# Editing a nanobody against a bacterial HU protein

The starting design is a 119-residue nanobody (VHH) modelled against a bacterial DNA-binding protein of the HU family. Every structure and binding effect described here comes from computation, not experiment.

Target sequence: MTKTDIINIVAEGTGLTKLETAAVIDGFLATISYALQKGDSVTLRGFGTFRTVHRNPRVGKNPKTGKPMHVKERIAPVFKASPELKKYVNSKNQQPFREEVK

Starting nanobody: QVQLVESGGGLVQPGGSLRLSCAASGSTENISIMGWYRQAPGEQRESVASMNIFGRPKYADSVKGRFTISRDNAKNTVALQMNSLKPEDTAVYYCHAKEVGIFAFRDYWGQGTQVTVSS

Here is the predicted structure of the unmutated complex.
């Protein structure tokens, strides 16, 4: 599933145009990127948290050669799923979004 | 978790008018679109009119200028004013609601109400 697929699904589901939907989705992603760049976290209740972690300097492997190389300290973006999202992903057989109403 | 109840169907002469109403109850906080579909015997269900939470309507080409959809978000109701009715409008009309939430992307349907346009 791509960003374009998400835009189409959300536009259909909200009755917004694809252009309006793309602008909102891009704004959402840009806000997350900006917050993480500033060292802030983004908490979406019921879904998860985007945050940064520091990686200490270490010795790693060169992906081309497989030999040891020095890896500098850096900041990595990470996502931690909420308990609700973890439970939902493990709910019976990735059930369809549709629910029959009687 | 959403229940839809339609009303307002019936028998009417060509050129006449009817007003359909639908109320949603239950867990309605994430209802994004409300509207109407119809199904004639032996045919697939087709979209007639819909409205999002911002009041933006969509209409099937066959009903534009004759049908008007309205929605009250506070009451979770949608109505369809059907004017200049034709025999080809004869169908069962279903209320529809689309839920869009973090763990819910669902369609809900009413039981349907019969609209018959005949002399």
């Amino acid at each position: 599933m791509t960003k374009t697929d998400i835009i189409n699904i959300v536009a259909e589901g909200t009755g917004l145009t694809k252009l309006e939907t793309a602008a909102v989705i891009d704004g959402f992603l840009a806000t997350i990127s900006y917050a993480l760049q500033k060292g802030d976290s983004v908490t979406l209740r019921g879904f998860g948290t985007f945050r940064t972690v520091h990686r200490n300097p270490r010795v790693g492997k060169n992906p081309k050669t497989g030999k040891p190389m020095h890896v500098k300290e850096r900041i990595a973006p990470v996502f931690k799923a909420s308990p609700e999202l973890k439970k939902y992903v493990n709910s019976k057989n990735q059930q369809p979004f549709r629910e029959e109403v009687k | 978790q959403v229940q839809l109840v339609e009303s307002g169907g019936g028998l009417v002469q060509p050129g006449g008018s009817l007003r359909l109403s639908c109320a949603a109850s239950g867990s309605t906080e994430n209802i994004s679109i409300m509207g109407w579909y119809r199904q004639a015997p032996g045919e697939q269900r087709e979209s007639v009119a819909s409205m999002n939470i911002f009041g933006r309507p969509k209409y099937a080409d066959s009903v534009k200028g004759r049908f008007t959809i309205s929605r009250d978000n506070a009451k979770n109701t949608v109505a369809l004013q059907m004017n200049s009715l034709k025999p080809e409008d004869t169908a069962v009309y279903y209320c529809h609601a689309k839920e869009v939430g973090i763990f819910a992307f669902r369609d809900y349907w009413g039981q349907g109400t019969q609209v018959t346009v005949s002399s």

Numbering runs sequentially along each chain, without an antibody scheme. The nanobody gathers around the end of a target helix, at G13 and T14, and the loop that follows. In CDR1, S32 hydrogen-bonds to the backbone of target G13, while I33 rests against G13 and T14. In CDR2, N52 hydrogen-bonds to the backbone of target T14 and G15, F54 covers target L16, and R56 forms a salt bridge with target E20.

CDR3 brings K98 and V100 against target G13 and sets F105 among target I9, G13 and F97. Its F103 reaches another target helix, at E84, L85 and Y88.

## D107G

D107G, in CDR3, ranks about level with the starting design. The aspartate only grazes the target's tail at E99 and V101, and glycine keeps just a faint contact with that E99. Framework W109 now leans on and hydrogen-bonds to the same glutamate, to no net benefit, and the edit is dropped.

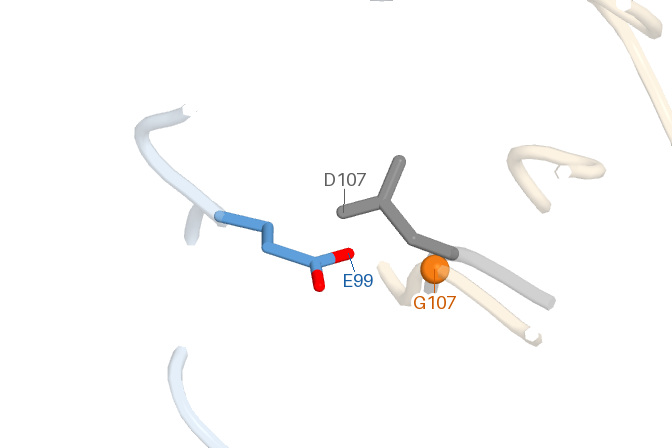
D107G beside target E99, with the old side chain gray, the new one orange and the target's residues blue. Here and below, any dashes link polar atoms that lie close in one sampled model; the description keeps to bonds found in a majority of the models.

## N52V + F105Y

N52V + F105Y is expected to reduce affinity and is not kept. Valine has no polar group to replace the asparagine's hydrogen bonds to the target backbone. Tyrosine adds backbone bonds to target I9 and G13, and binder K58 finds target G15, but the binder's I33–G13 and F54–L16 contacts and the R56 salt bridge are lost. An unseated CDR2 is a plausible cause, though the edits are not separated.

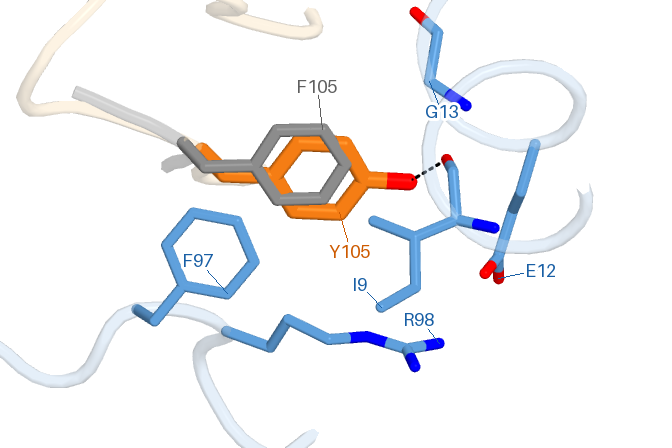
F105Y among target I9, E12, G13, F97 and R98.

## F103L + F105L

By the score, F103L + F105L is neither superior nor inferior, so the starting design remains the running best. Both CDR3 rings become smaller, aliphatic side chains. L103 holds target E84 and Y88 but not L85, while L105 merely brushes target I9, giving up the ring's contacts with G13 and F97.

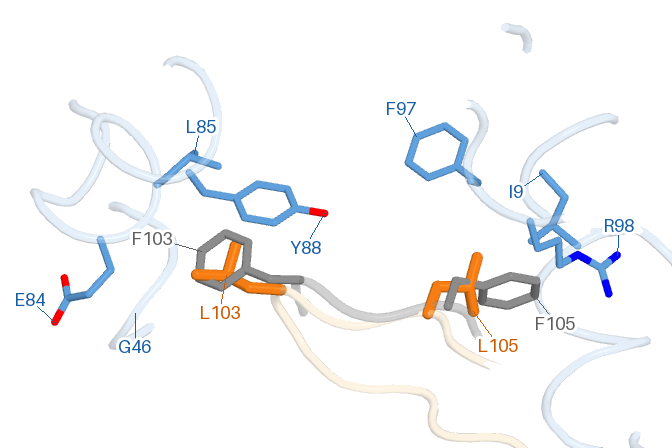
F103L + F105L with target I9, E84, L85, Y88 and F97.

## I33V

I33V leaves predicted affinity essentially unchanged. One carbon shorter, this CDR1 side chain still meets target T14 but no longer G13. That contact seems dispensable on its own, and the running best retains isoleucine.

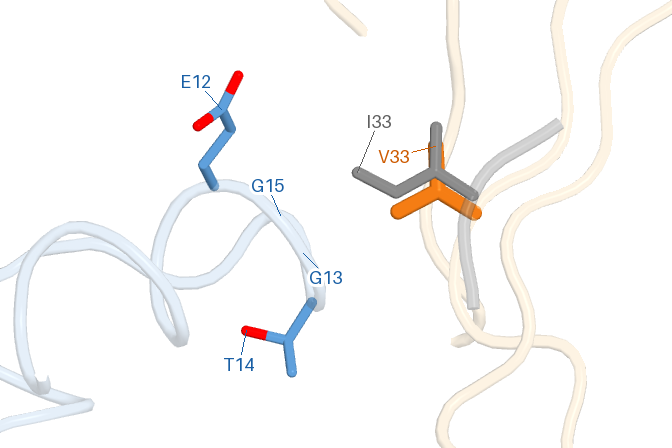
I33V beside target E12, G13, T14 and G15.

## S32R + F105L

With S32R + F105L, the model finds binding about as likely as before. Arginine trades the serine's hydrogen bond to target G13 for packing against T14, while leucine keeps only target I9 among the ring's partners. Neither edit is carried forward here.

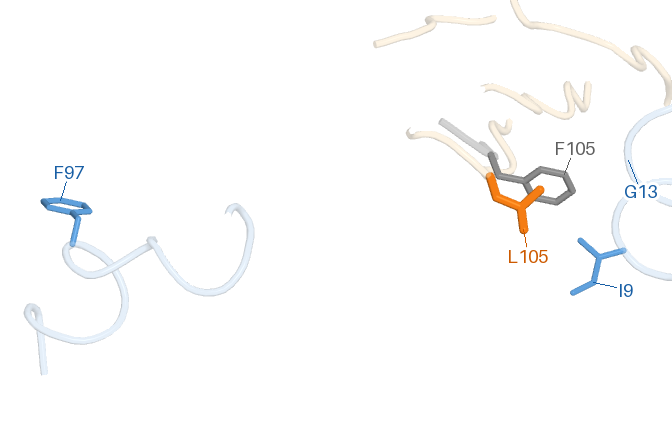
F105L with target I9, G13 and F97.

## R56A + R106Q

R56A + R106Q ranks far worse, and the nanobody can no longer be placed with confidence. Alanine cannot form the salt bridge to target E20, whereas R106 in CDR3 has no steady target contact to lose. That points toward position 56, although R106 could matter indirectly, through loop shape or overall charge.

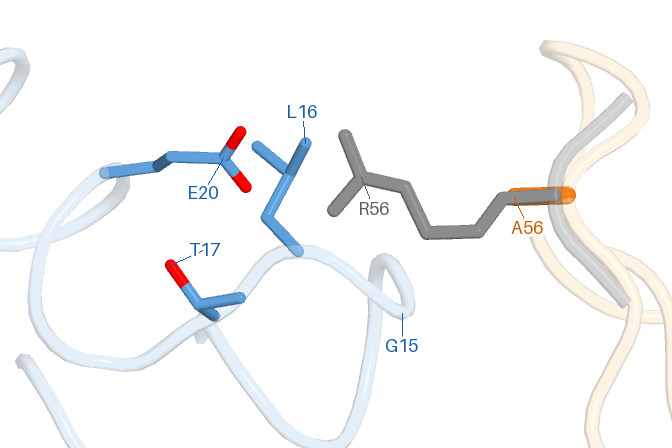
R56A near target G15, L16, T17 and E20.

## R56Q

R56Q alone is inferior by the score. Glutamine is polar but shorter and uncharged, and it only skims target G15 and L16 where arginine pairs with E20. This isolates the position and suggests that the salt bridge is valuable, so arginine stays.

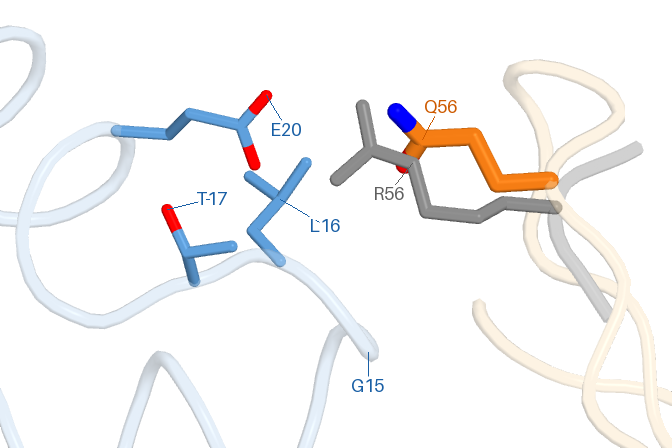
R56Q near target G15, L16, T17 and E20.

## N52Q

By the model, N52Q is far less likely to bind, and no reliable pose emerges. Glutamine offers the same amide as asparagine, one carbon farther out. The backbone of target T14 and G15 has little freedom to accommodate it, so this site probably demands the right reach as well as the right chemistry. The starting design remains the running best.

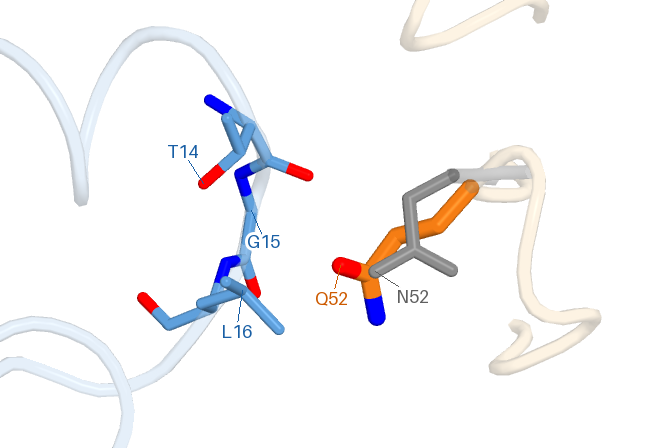
N52Q next to target T14, G15 and L16.

## I102Y

I102Y makes no real difference to the ranking and is set aside. Isoleucine and tyrosine alike make only glancing contact with target R45, G46 and F47. The larger ring evidently finds nothing more to grip from this part of CDR3.

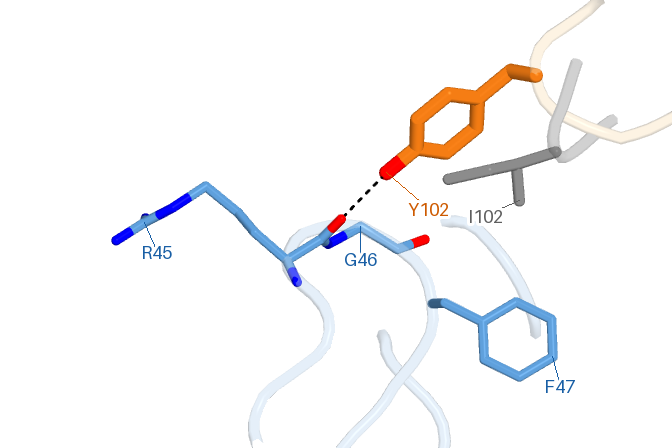
I102Y facing target R45, G46 and F47.

## F103L

F103L by itself is expected to enhance affinity and becomes the running best. Leucine keeps the ring's contacts with target E84, L85 and Y88. Meanwhile, binder A104 settles against target Y88 and binder N52 against target G15. The smaller side chain may let the nanobody sit more snugly, a benefit not seen when F105L accompanies it on the starting design.

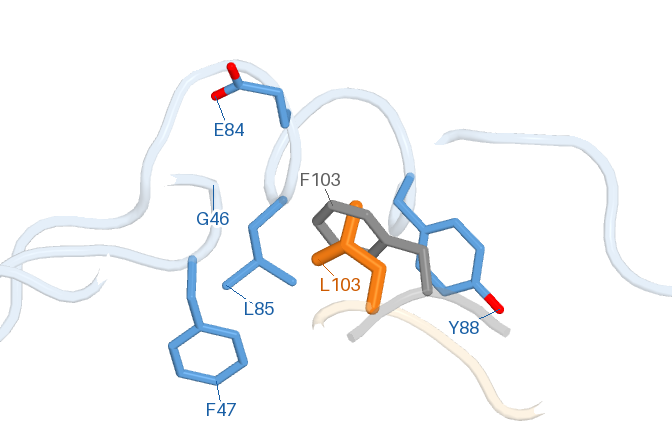
F103L with target G46, F47, E84, L85 and Y88.

## F105L + D107V

Added to F103L, F105L + D107V ranks better and is carried forward. In the running best, F105 lies on target I9, V10 and G13, and D107 has no steady partner. Now L105 and V107 both press against target F97, and the main chain of L105 hydrogen-bonds to that of F97.

Binder K98 leaves target G13 to touch F97 and form a salt bridge with target E12, while binder V100 meets G13. The recently gained A104 and N52 packing disappears. Removing an aspartate near an acidic stretch of target may help, but neither D107G nor the earlier F105L designs improve the ranking, so the credit belongs to the pair.

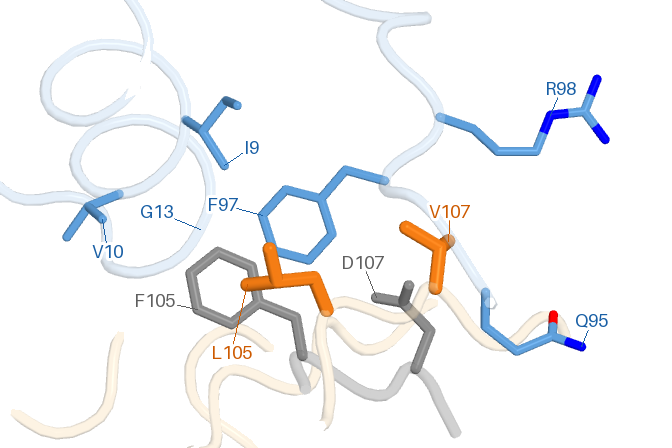
F105L + D107V with target I9, V10, G13, Q95, F97 and R98.

## V100F + L105F

V100F + L105F is expected to reduce affinity sharply and is discarded. V100 fits against target G13 and F97, whereas phenylalanine lies over V10 and T14. F105 touches target I9 and F97 but lacks the main-chain hydrogen bond, and binder K98 loses its salt bridge to target E12. Since earlier designs tolerate F105, crowding by the ring at 100, or by both rings together, is a reasonable inference.

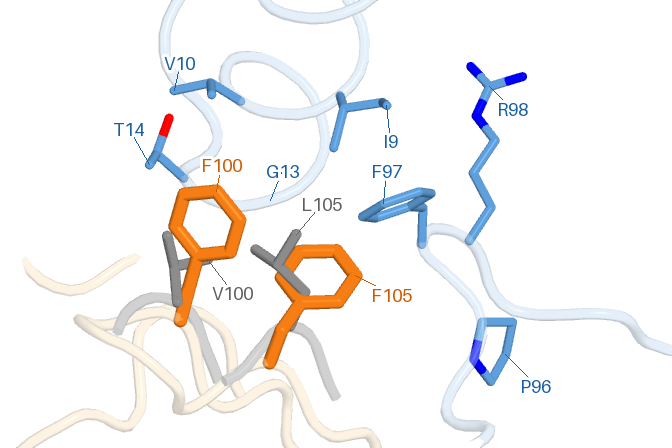
V100F + L105F among target I9, V10, G13, T14, P96 and F97.

## I33L + E99I

I33L + E99I is inferior to the running best by the score. Leucine, branched farther from the backbone, only hovers over target E12 through G15 instead of seating on G13 and T14. The binder's own E99, in CDR3, lightly touches target F97, and isoleucine there has no steady contact. The L105 main-chain bond and V107 packing against F97 also vanish, suggesting that CDR3 shifts. Neither edit is kept.

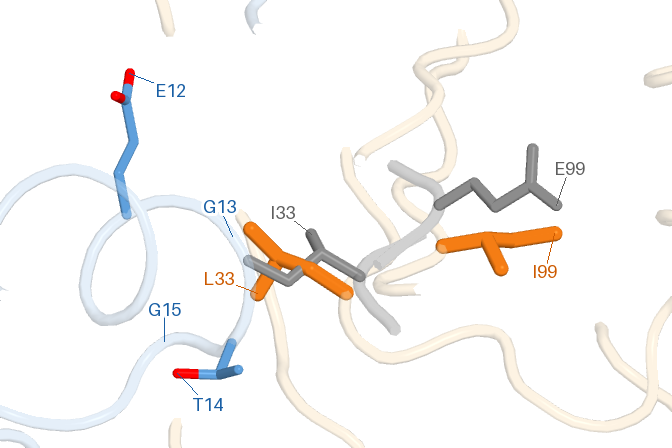
I33L beside target E12, G13, T14 and G15.

## R56Y + L105P

R56Y + L105P is much less likely to bind, by the model, which finds no convincing placement. Tyrosine lacks the charge to pair with target E20. Proline has no backbone NH and restricts the loop, which could disrupt the main-chain bond to target F97. Either edit might account for the result, and both are dropped.

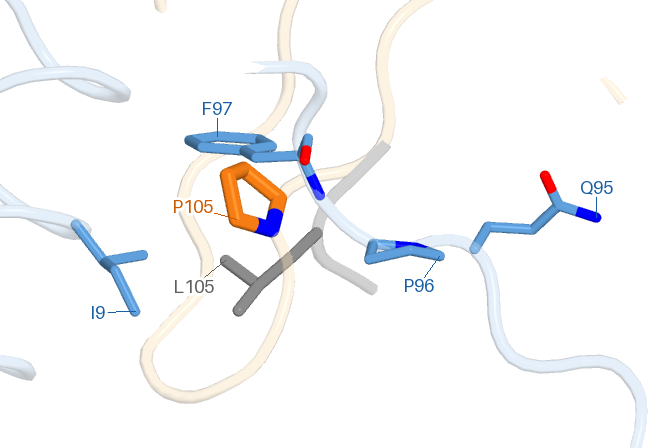
L105P, laid onto the earlier design's pose, with target I9, Q95, P96 and F97.

## I33K + E99M

I33K + E99M ranks worse and leaves the running best in place. Lysine exchanges packing on target G13 and T14 for a salt bridge and backbone hydrogen bond to target E12, while binder M99 finds no steady partner. Binder S32 and L105 gain contacts with target T14 and I9, respectively, but the main-chain bond to F97 is lost again. Both designs that alter 33 and 99 share this loss, so neither position can be blamed alone.

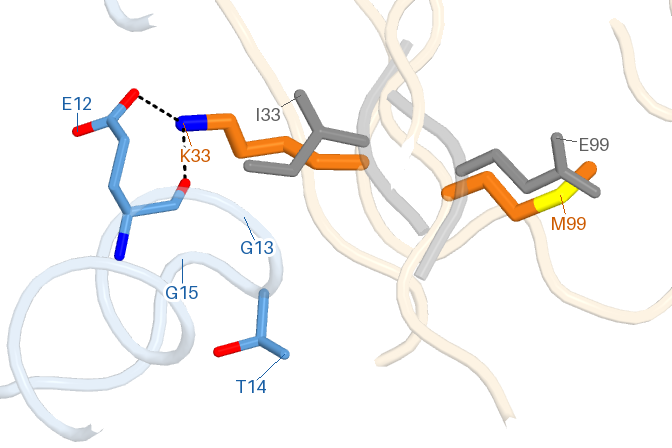
I33K beside target E12, G13, T14 and G15.

## S32R + V107R

S32R + V107R is superior by the score and becomes the running best. R32 again swaps the serine's hydrogen bond to target G13 for packing against T14. R107 preserves the contact with target F97 and adds a salt bridge to target E12, a good use of arginine's long stem and charged tip. Binder I33 also gains target G15, and binder K98 closes against E12 and G13. The new salt bridge is an attractive explanation, but neither edit is tested alone.

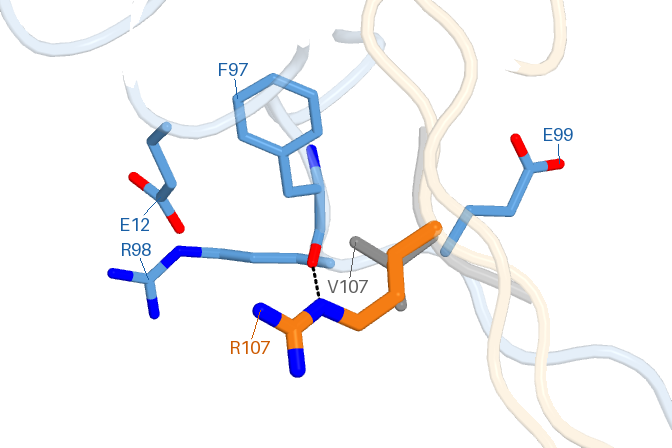
V107R with target E12, F97, R98 and E99.

## What this target wants from a binder

The best design overall carries S32R + F103L + F105L + D107R. It ranks far better than the start, and its predicted interface is confident.

Final nanobody: QVQLVESGGGLVQPGGSLRLSCAASGSTENIRIMGWYRQAPGEQRESVASMNIFGRPKYADSVKGRFTISRDNAKNTVALQMNSLKPEDTAVYYCHAKEVGILALRRYWGQGTQVTVSS

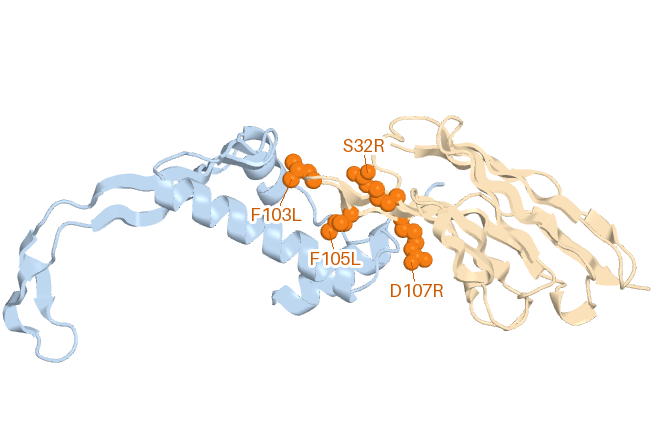
The whole final complex, with the target pale blue, the binder pale orange and side chains that differ from the start as orange spheres.

In CDR2, the predictions favor a short amide, N52, for the backbone of target T14 and G15, and a long cation, R56, for target E20. Between them, F54 covers target L16, though it is never varied. Over target G13 and T14, compact branched side chains suit binder positions 33 and 100, and arginine is accommodated at 32.

In CDR3, the predictions favor leucine at 103 against target E84, L85 and Y88. Leucine at 105, with a suitable partner at 107, contacts target F97 through both side chain and main chain. Positive charge from binder K98 and R107 complements target E12.

The predictions argue against lengthening N52 or removing its amide, and against neutralizing R56. On evidence from paired edits, they also discourage a ring at 100, proline at 105, and replacing the binder's I33 and E99 together. Extra bulk at 102 brings no predicted gain, and new polar contacts do not rescue designs that lose established ones.